# Reading a nanobody interface with an ABM domain-containing protein

The target, an ABM domain-containing protein from Streptosporangiales: MSLFVVRSRVREESVPAVEAGIDRMISALTHEAPEGVRYAYCKLPDGVTFMALLELAEGTENPLPGIAACREFQENLRNHWIDQPQAPAPEPLEVVGSFGLFE

The starting binder, a nanobody: QVQLVEYGGGSVQAGGYLRLSCVASGSTSSINWTGWYRQAPGKERELVASIFSSGRTDYADSVKGRFTISRDNAKNTVYLQMNSLKPEDTAVYYCAAVLKENFYDFYWGQGTQVTVSS

This is the structural model for those sequences.
Amino acid sequence: MSLFVVRSRVREESVPAVEAGIDRMISALTHEAPEGVRYAYCKLPDGVTFMALLELAEGTENPLPGIAACREFQENLRNHWIDQPQAPAPEPLEVVGSFGLFE
Amino acid sequence: QVQLVEYGGGSVQAGGYLRLSCVASGSTSSINWTGWYRQAPGKERELVASIFSSGRTDYADSVKGRFTISRDNAKNTVYLQMNSLKPEDTAVYYCAAVLKENFYDFYWGQGTQVTVSS
């Protein structure tokens, strides 16, 4: 199992567009239901920082580039984040312990 | 880091053929996905074909049966064979790649022009 976190801080005026893009991504993932993928997108209390968690089962190829709504979101994210010129980067996480999550 | 360069663009008459090449250099073993996009003047960039490192391929409806994407791992090259070309295929063609460990960002080539005249 591989687990990644991505943080992105976006311009306040972009928040509705980012949330709409997330909604489209999650709807597409729900419909496609790819095996071995779990994905969550959260907004932090500041209202402008988003945190995504991506879990891939062992041996699972990341299917997101093959899903149009996911590609479109990721291609356009640079139009919304504050910390340009660099894109937010996934960071691998080691699960030290869990209960009811990452099982 | 990955750099991508497209080759094989040019002018051809309708019904003709072209084969585009996307040559990757750098950390090429990390590539998860490569896509061919095109952009005609005044239009949005659109994905026409893609290939995963596993070999799975996907095509836009507008090119199914005419275009074929393939990969040669020894040459770090992804090809787009374009058959039965139509004037509406005229565009700048770009390759893009997504890495396994940095799946959030896209790496883009600079593009190659394809012109199909009737």
């Amino acid at each position: 199992m591989s687990l990644f976190v991505v943080r992105s801080r976006v311009r306040e005026e972009s928040v509705p567009a980012v949330e709409a893009g997330i909604d489209r991504m999650i709807s597409a993932l729900t419909h496609e239901a790819p095996e071995g993928v779990r994905y969550a997108y959260c907004k932090l209390p500041d209202g402008v920082t988003f945190m995504a968690l991506l879990e891939l089962a062992e041996g699972t190829e990341n299917p997101l580039p093959g899903i149009a709504a996911c590609r479109e979101f990721q291609e356009n994210l640079r139009n919304h984040w504050i910390d340009q010129p660099q894109a937010p980067a996934p960071e691998p996480l080691e699960v030290v312990g869990s209960f009811g999550l990452f099982e | 880091q990955v750099q991508l360069v497209e080759y094989g663009g040019g002018s051809v008459q309708a019904g003709g053929y072209l084969r585009l090449s996307c040559v990757a250099s750098g950390s090429t073993s990390s590539i998860n996905w490569t896509g061919w996009y095109r952009q005609a003047p005044g239009k949005e960039r659109e994905l026409v074909a893609s290939i995963f490192s596993s070999g799975r391929t996907d095509y836009a409806d507008s090119v199914k049966g005419r275009f074929t994407i393939s990969r040669d791992n020894a040459k770090n090259t992804v090809y787009l064979q374009m058959n039965s070309l139509k004037p509406e295929d005229t565009a700048v063609y770009y390759c893009a790649a997504v890495l396994k460990e940095n799946f959030y960002d896209f790496y883009w080539g600079q593009g190659t022009q394809v012109t199909v005249s009737s």

The target site combines helical residues (including Pro65, Arg71, Gln74, Glu75 and Leu77), strand residues (including Phe4, Val6, Tyr39 and Tyr41) and loops at Glu61–Pro63 and Gln86–Pro90. Numbering runs sequentially along each chain, without an antibody scheme.

Every structure here, and every verdict on binding, is computed rather than measured. Each round mutates the baseline, the best design so far, which changes only where stated.

## Round 1: N32R

Q: Is N32R a predicted gain, loss or wash?

A: A large loss. In the binder's CDR1, Asn32 hydrogen-bonds to the backbone of target Asn62. With arginine, the complex cannot be modelled reliably, perhaps because the long, charged side chain does not fit.

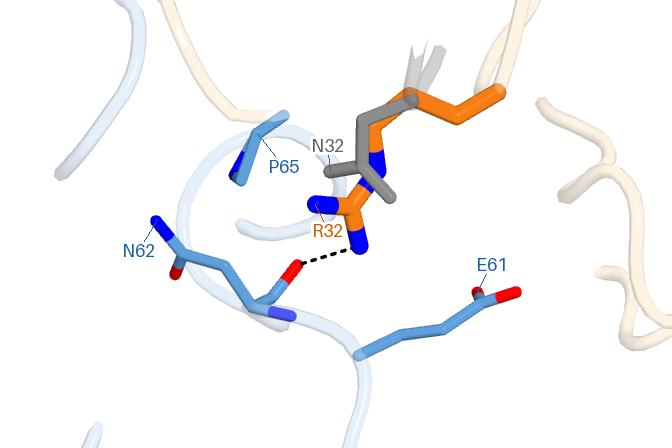
N32R beside target Glu61, Asn62 and Pro65, with the old side chain gray, the new one orange and target residues blue. Throughout, dashed lines are the polar contacts of just the one model drawn; only those that persist from model to model count as bonds in the text.

## Round 2: F52W

Q: Is the F52W variant expected to hold the target as well as before?

A: No, far less well. Phe52 in CDR2 lies against target Glu61, Pro63 and Gly66. Tryptophan yields no trustworthy binding arrangement, suggesting that its double ring is too bulky here.

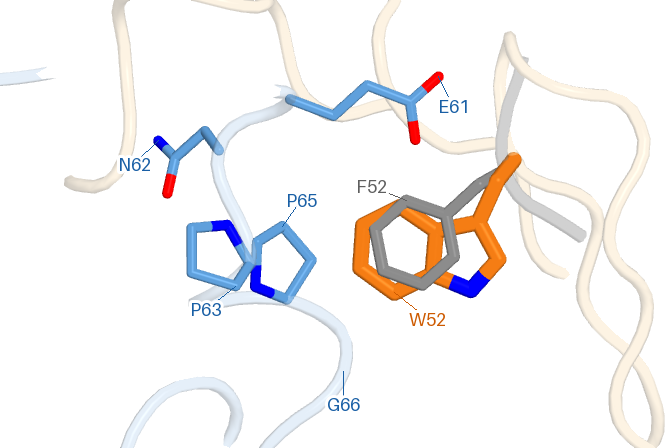
F52W near target Glu61, Pro63 and Gly66.

## Round 3: F52Y+V98P

Q: What does F52Y+V98P do to predicted affinity?

A: It lowers it sharply. Tyrosine adds a hydroxyl to the binder's Phe52 ring, while proline constrains CDR3 where Val98 meets target Pro65. The binder's placement becomes uncertain, and either mutation could be responsible.

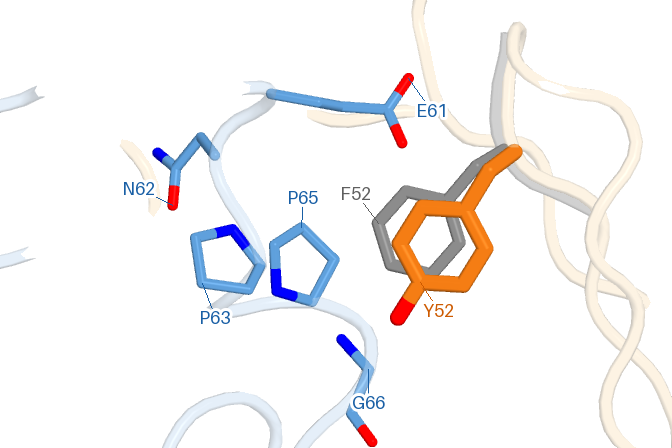
F52Y, laid onto the earlier pose, near target Glu61, Pro63 and Gly66.

## Round 4: S53A

Q: Does S53A compromise modelled recognition of the target?

A: No, recognition improves, and S53A joins the baseline. Ser53 in CDR2 hydrogen-bonds to target Glu61, and alanine does so through its backbone. The hydroxyl seems dispensable, though the contacts do not explain the gain.

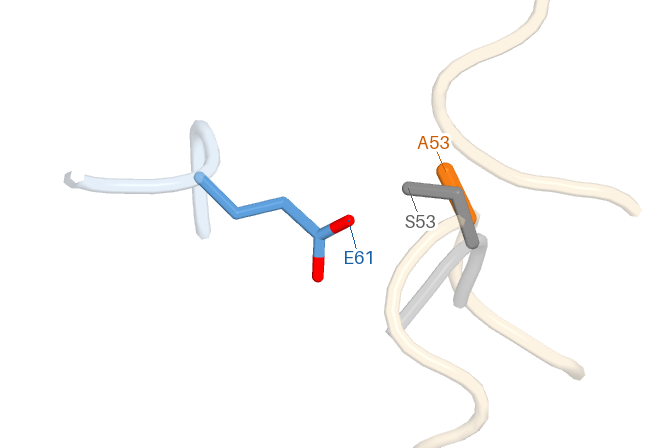
S53A beside target Glu61.

## Round 5: N32L

Q: A quick check on N32L: predicted gain, loss or wash?

A: A gain, and N32L is carried forward. Binder Leu32 trades the hydrogen bond to target Asn62 for close contact with Glu61, Asn62 and Pro65, so a snug nonpolar fit probably matters more. Binder Tyr104 gains contact with target Gln74 but rests less against Tyr41. Backbone hydrogen bonds from binder Ala53 to target Glu61 and binder Phe103 to target Gln74 disappear.

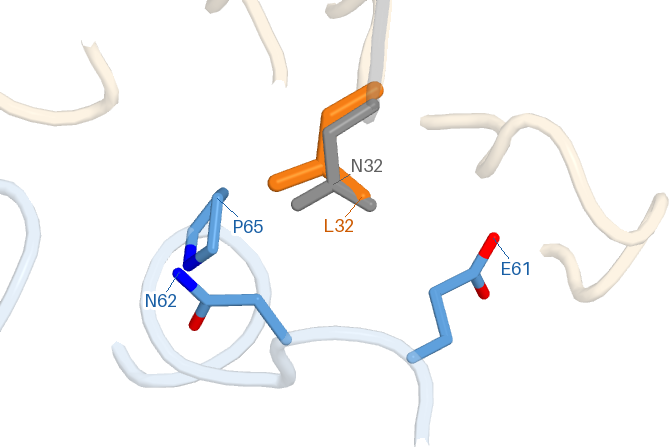
N32L beside target Glu61, Asn62 and Pro65.

## Round 6: A53G+Y104R

Q: In the model, does A53G+Y104R hold on as well as the baseline?

A: No, much less well. Tyr104 in CDR3 nestles against target Val6, Gln74 and Leu77 and hydrogen-bonds to Tyr39 and Tyr41. The variant docks differently, with its Arg104 grazing target His80 and its Gly53 brushing Asp23 instead of Glu61. A charge probably suits that largely nonpolar pocket poorly, but glycine's flexibility may contribute.

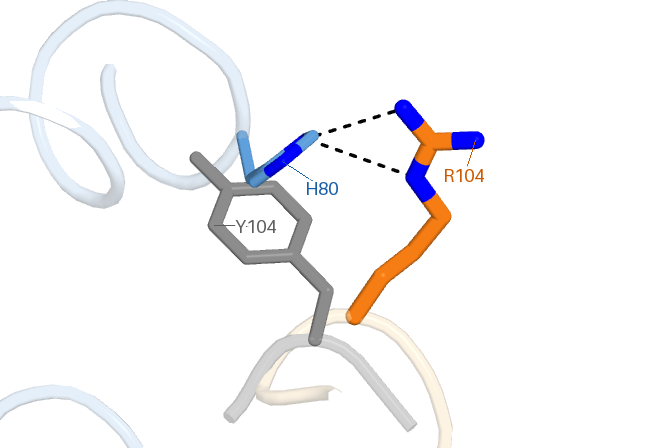
Y104R near target His80, with the old binder laid onto the new pose.

## Round 7: F52T

Q: How does F52T change computed affinity?

A: It lowers it greatly. Binder Phe52 covers target Glu61, Pro63, Pro65 and Gly66, whereas threonine makes no lasting contact, apparently being too small. A new hydrogen bond from binder Trp33 to the target's Pro65 backbone does not compensate.

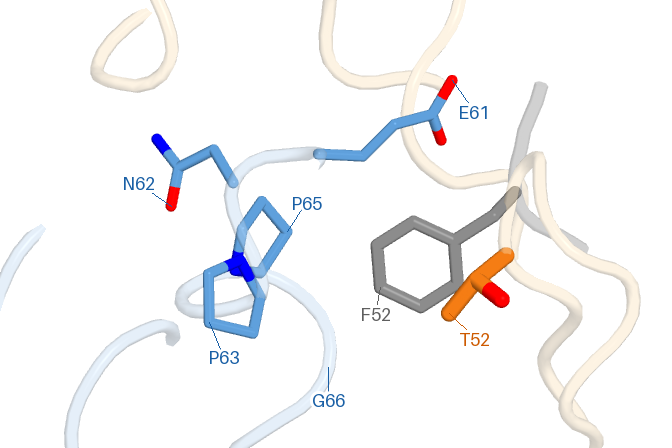
F52T near target Glu61, Pro63, Pro65 and Gly66.

## Round 8: Y104F+D105L

Q: Is Y104F+D105L predicted to compromise recognition?

A: No, recognition improves, and both mutations enter the baseline. Binder Phe104 gives up the hydrogen bonds to target Tyr39 and Tyr41, keeps Val6, Gln74 and Leu77, and adds Phe73, Pro88 and Pro90. Binder Leu105 settles against target Ala87, which aspartate only skims, and binder Phe103 regains its backbone bond to Gln74. Better nonpolar burial is the likely reason, though neither mutation can be credited alone.

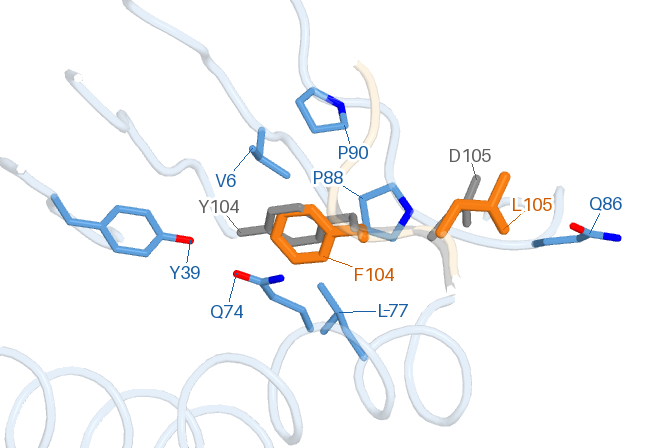
Y104F+D105L among target Val6, Tyr39, Gln74, Leu77, Pro88 and Pro90.

## Round 9: L105G

Q: Does L105G come out as a computed gain, loss or wash?

A: A loss. Glycine removes the CDR3 side chain that rests on target Ala87, suggesting that this small hydrophobic contact is useful.

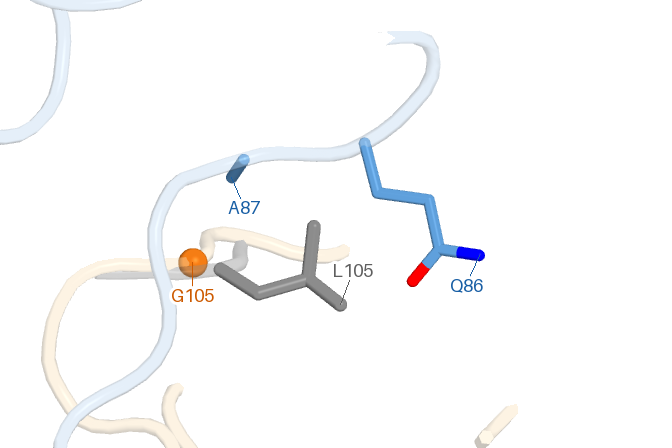
L105G near target Gln86 and Ala87.

## Round 10: L32I

Q: Is the L32I variant predicted to hold on as well as before?

A: No, far less well. Isoleucine keeps target Asn62 but loses Glu61 and Pro65, and binder Phe52 also leaves Pro65. Isoleucine branches closer to the backbone than leucine, so shape appears to matter beyond hydrophobicity.

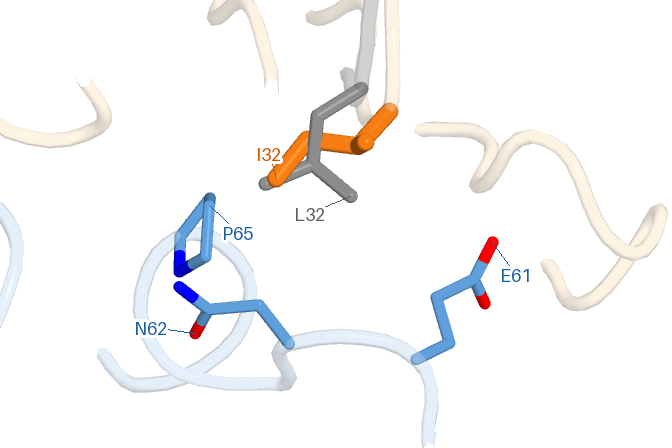
L32I beside target Glu61, Asn62 and Pro65.

## Round 11: E101D

Q: What does E101D do to expected affinity?

A: It leaves it about the same, so Glu101 stays. Either acid at this CDR3 position only brushes target Pro90, so shortening the side chain probably changes little.

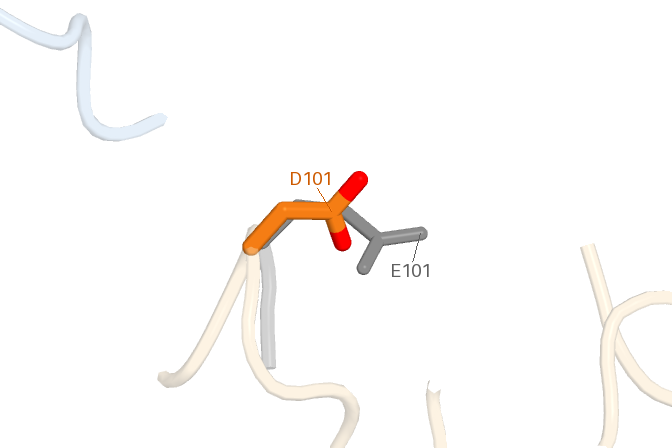
E101D, with no target residue close enough to draw.

## Round 12: L105E+F106E

Q: Does L105E+F106E compromise predicted recognition?

A: Yes. Binder Glu105 loses the contact with target Ala87. Phe106 in CDR3 lies along target Arg71 and Glu75, and its replacement puts a negative charge near Glu75, a likely repulsion. Binder Phe103's bond to target Gln74 also goes. Both mutations may contribute.

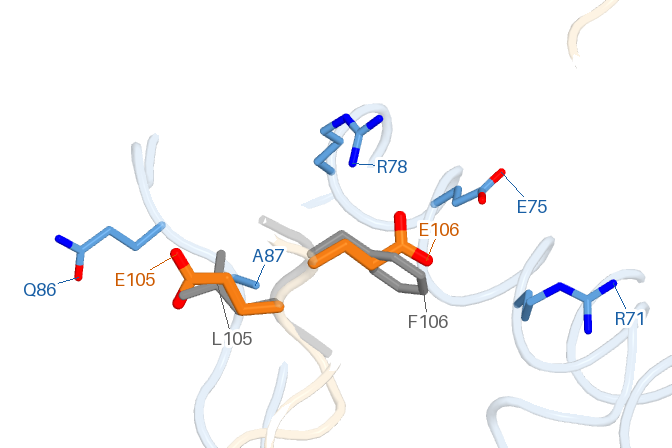
L105E+F106E near target Arg71, Glu75 and Ala87.

## Round 13: S54F+F106Y

Q: Gain, loss or wash: what is predicted for S54F+F106Y?

A: A large loss. Ser54 in CDR2 hydrogen-bonds to target Glu61 through both backbone and side chain, whereas phenylalanine merely leans on it. Binder Leu32 and Phe52 lose Glu61 too, and Phe103 loses its bond to Gln74. Binder Tyr106 keeps target Arg71 and Glu75, and framework Tyr37 gains a hydrogen bond to Glu75. The disruption around Glu61 points toward S54F, without isolating it.

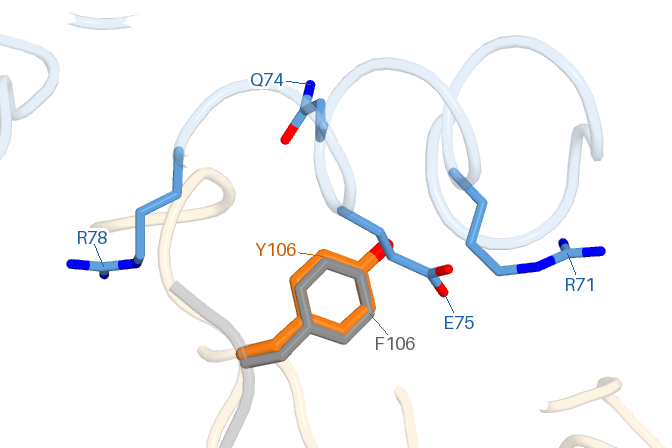
F106Y beside target Arg71, Gln74 and Glu75.

## Round 14: L32F

Q: Should the L32F variant, as modelled, hold the target as well as the baseline does?

A: No, much less well. The ring reaches target Asn62 and Pro65 but misses Glu61. Binder Phe52 loses Pro65 and Phe103 loses its bond to Gln74, although binder Asn102 gains one to the target's Pro88 backbone. The extra bulk may unsettle the neighbouring fit.

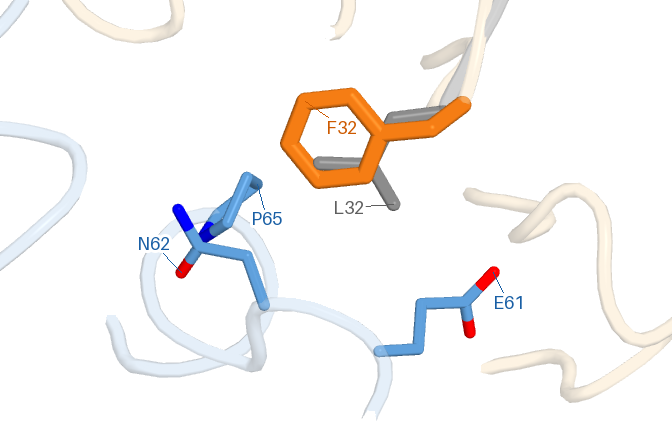
L32F beside target Glu61, Asn62 and Pro65.

## Round 15: S54V

Q: What does S54V do to modelled affinity?

A: It lowers it sharply. Valine touches target Glu61 and keeps the backbone hydrogen bond, but cannot make the side-chain one. The carboxylate seems to need the binder's hydroxyl, which also fits the result with phenylalanine.

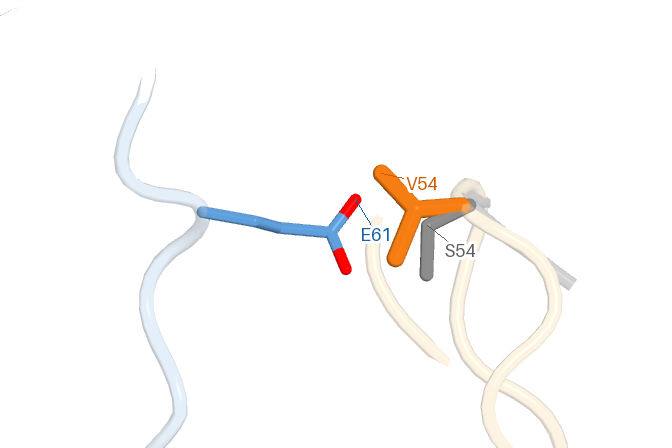
S54V beside target Glu61.

## Round 16: L32N

Q: Is L32N expected to compromise recognition?

A: Yes, severely. Restoring the binder's original asparagine recovers the hydrogen bond to target Asn62 but sacrifices leucine's broader contact. Binder Phe52 loses target Pro65, and Phe103 its bond to Gln74. Filling this spot again appears more valuable than the polar bond.

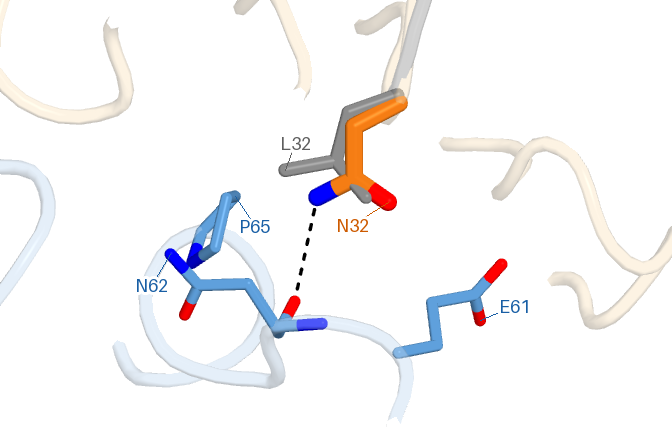
L32N beside target Glu61, Asn62 and Pro65.

## Round 17: F104D+F106R

Q: Is F104D+F106R a gain, loss or wash in the prediction?

A: A large loss. The binder shifts to another pose, with Asp104 out of the pocket and just reaching target His80, and Arg106 finding no stable partner in place of Arg71 and Glu75. Swapping two rings for charges probably removes the CDR3 anchor, but their shares cannot be separated.

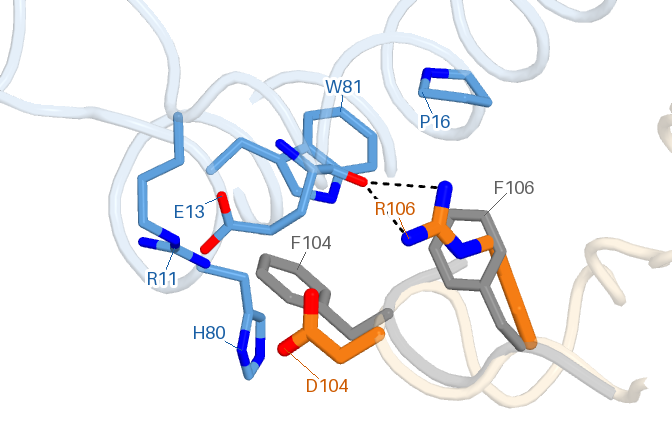
F104D+F106R near target His80 and Trp81, with the old binder laid onto the new pose.

## Round 18: L32M

Q: Is the L32M variant computed to hold on as well as before?

A: No, less well. Methionine keeps target Asn62 and Pro65 but misses Glu61, and binder Phe52 again loses Pro65. Its flexibility may explain why it costs less than isoleucine or phenylalanine.

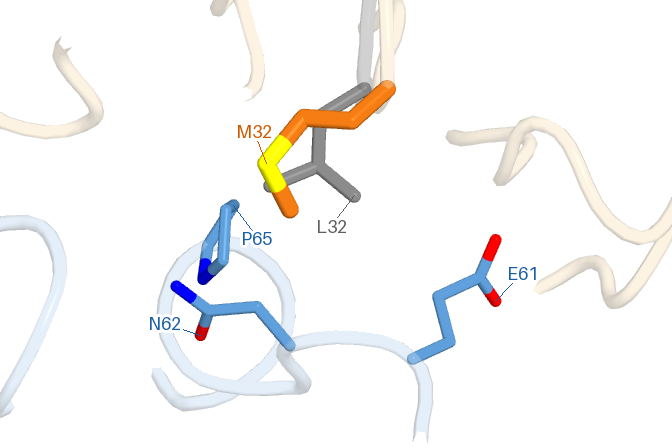
L32M beside target Glu61, Asn62 and Pro65.

## Round 19: R56T

Q: What is the predicted effect of R56T on affinity?

A: It lowers it. Arg56 in CDR2 lightly touches target Pro63 and Gly66, and the shorter threonine keeps no consistent contact. Such faint contacts do not fully explain the loss.

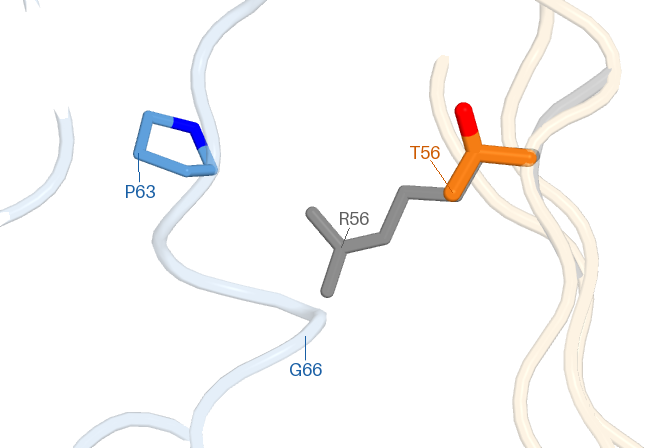
R56T near target Pro63 and Gly66.

## The resulting design

The best design is the round 8 baseline, N32L+S53A+Y104F+D105L. It is predicted to bind far better than the start, with a confidently modelled interface.

Its sequence: QVQLVEYGGGSVQAGGYLRLSCVASGSTSSILWTGWYRQAPGKERELVASIFASGRTDYADSVKGRFTISRDNAKNTVYLQMNSLKPEDTAVYYCAAVLKENFFLFYWGQGTQVTVSS

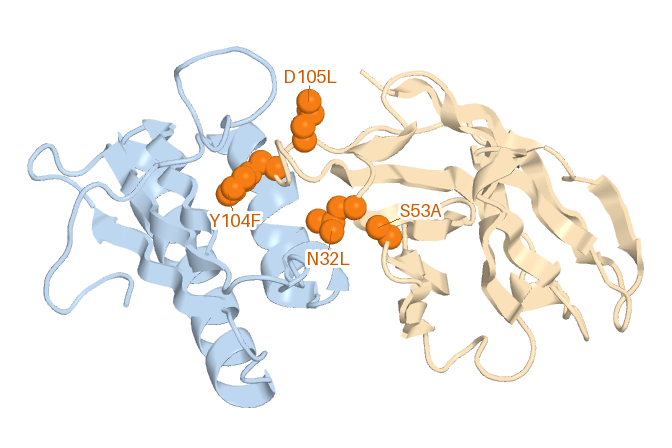
The whole final complex, with the target pale blue, the binder pale orange and side chains that differ from the start as orange spheres.

## What this target wants

Around target Glu61–Gly66, the predictions favor a precise fit: leucine at binder position 32, phenylalanine at 52, and serine at 54 to hydrogen-bond with Glu61. They also prefer alanine to serine at 53 and arginine to threonine at 56. Binder Trp33, never varied, bridges target Pro65 and Arg71.

In CDR3, the predictions favor a hydrophobic run. Phe103, also never varied, meets target Phe4, Leu54, Leu64 and Pro90. Phe104 fills the pocket around Val6, Phe73 and Leu77, Leu105 covers Ala87, and Phe106 lies along Arg71 and Glu75. Peripheral position 101 accepts either acid.

The predictions argue against resizing binder residue 52, reshaping residue 32, removing the hydroxyl at 54 or stripping the side chain from 105. They also disfavor charges at 104 and 106, although those appear only in paired mutations.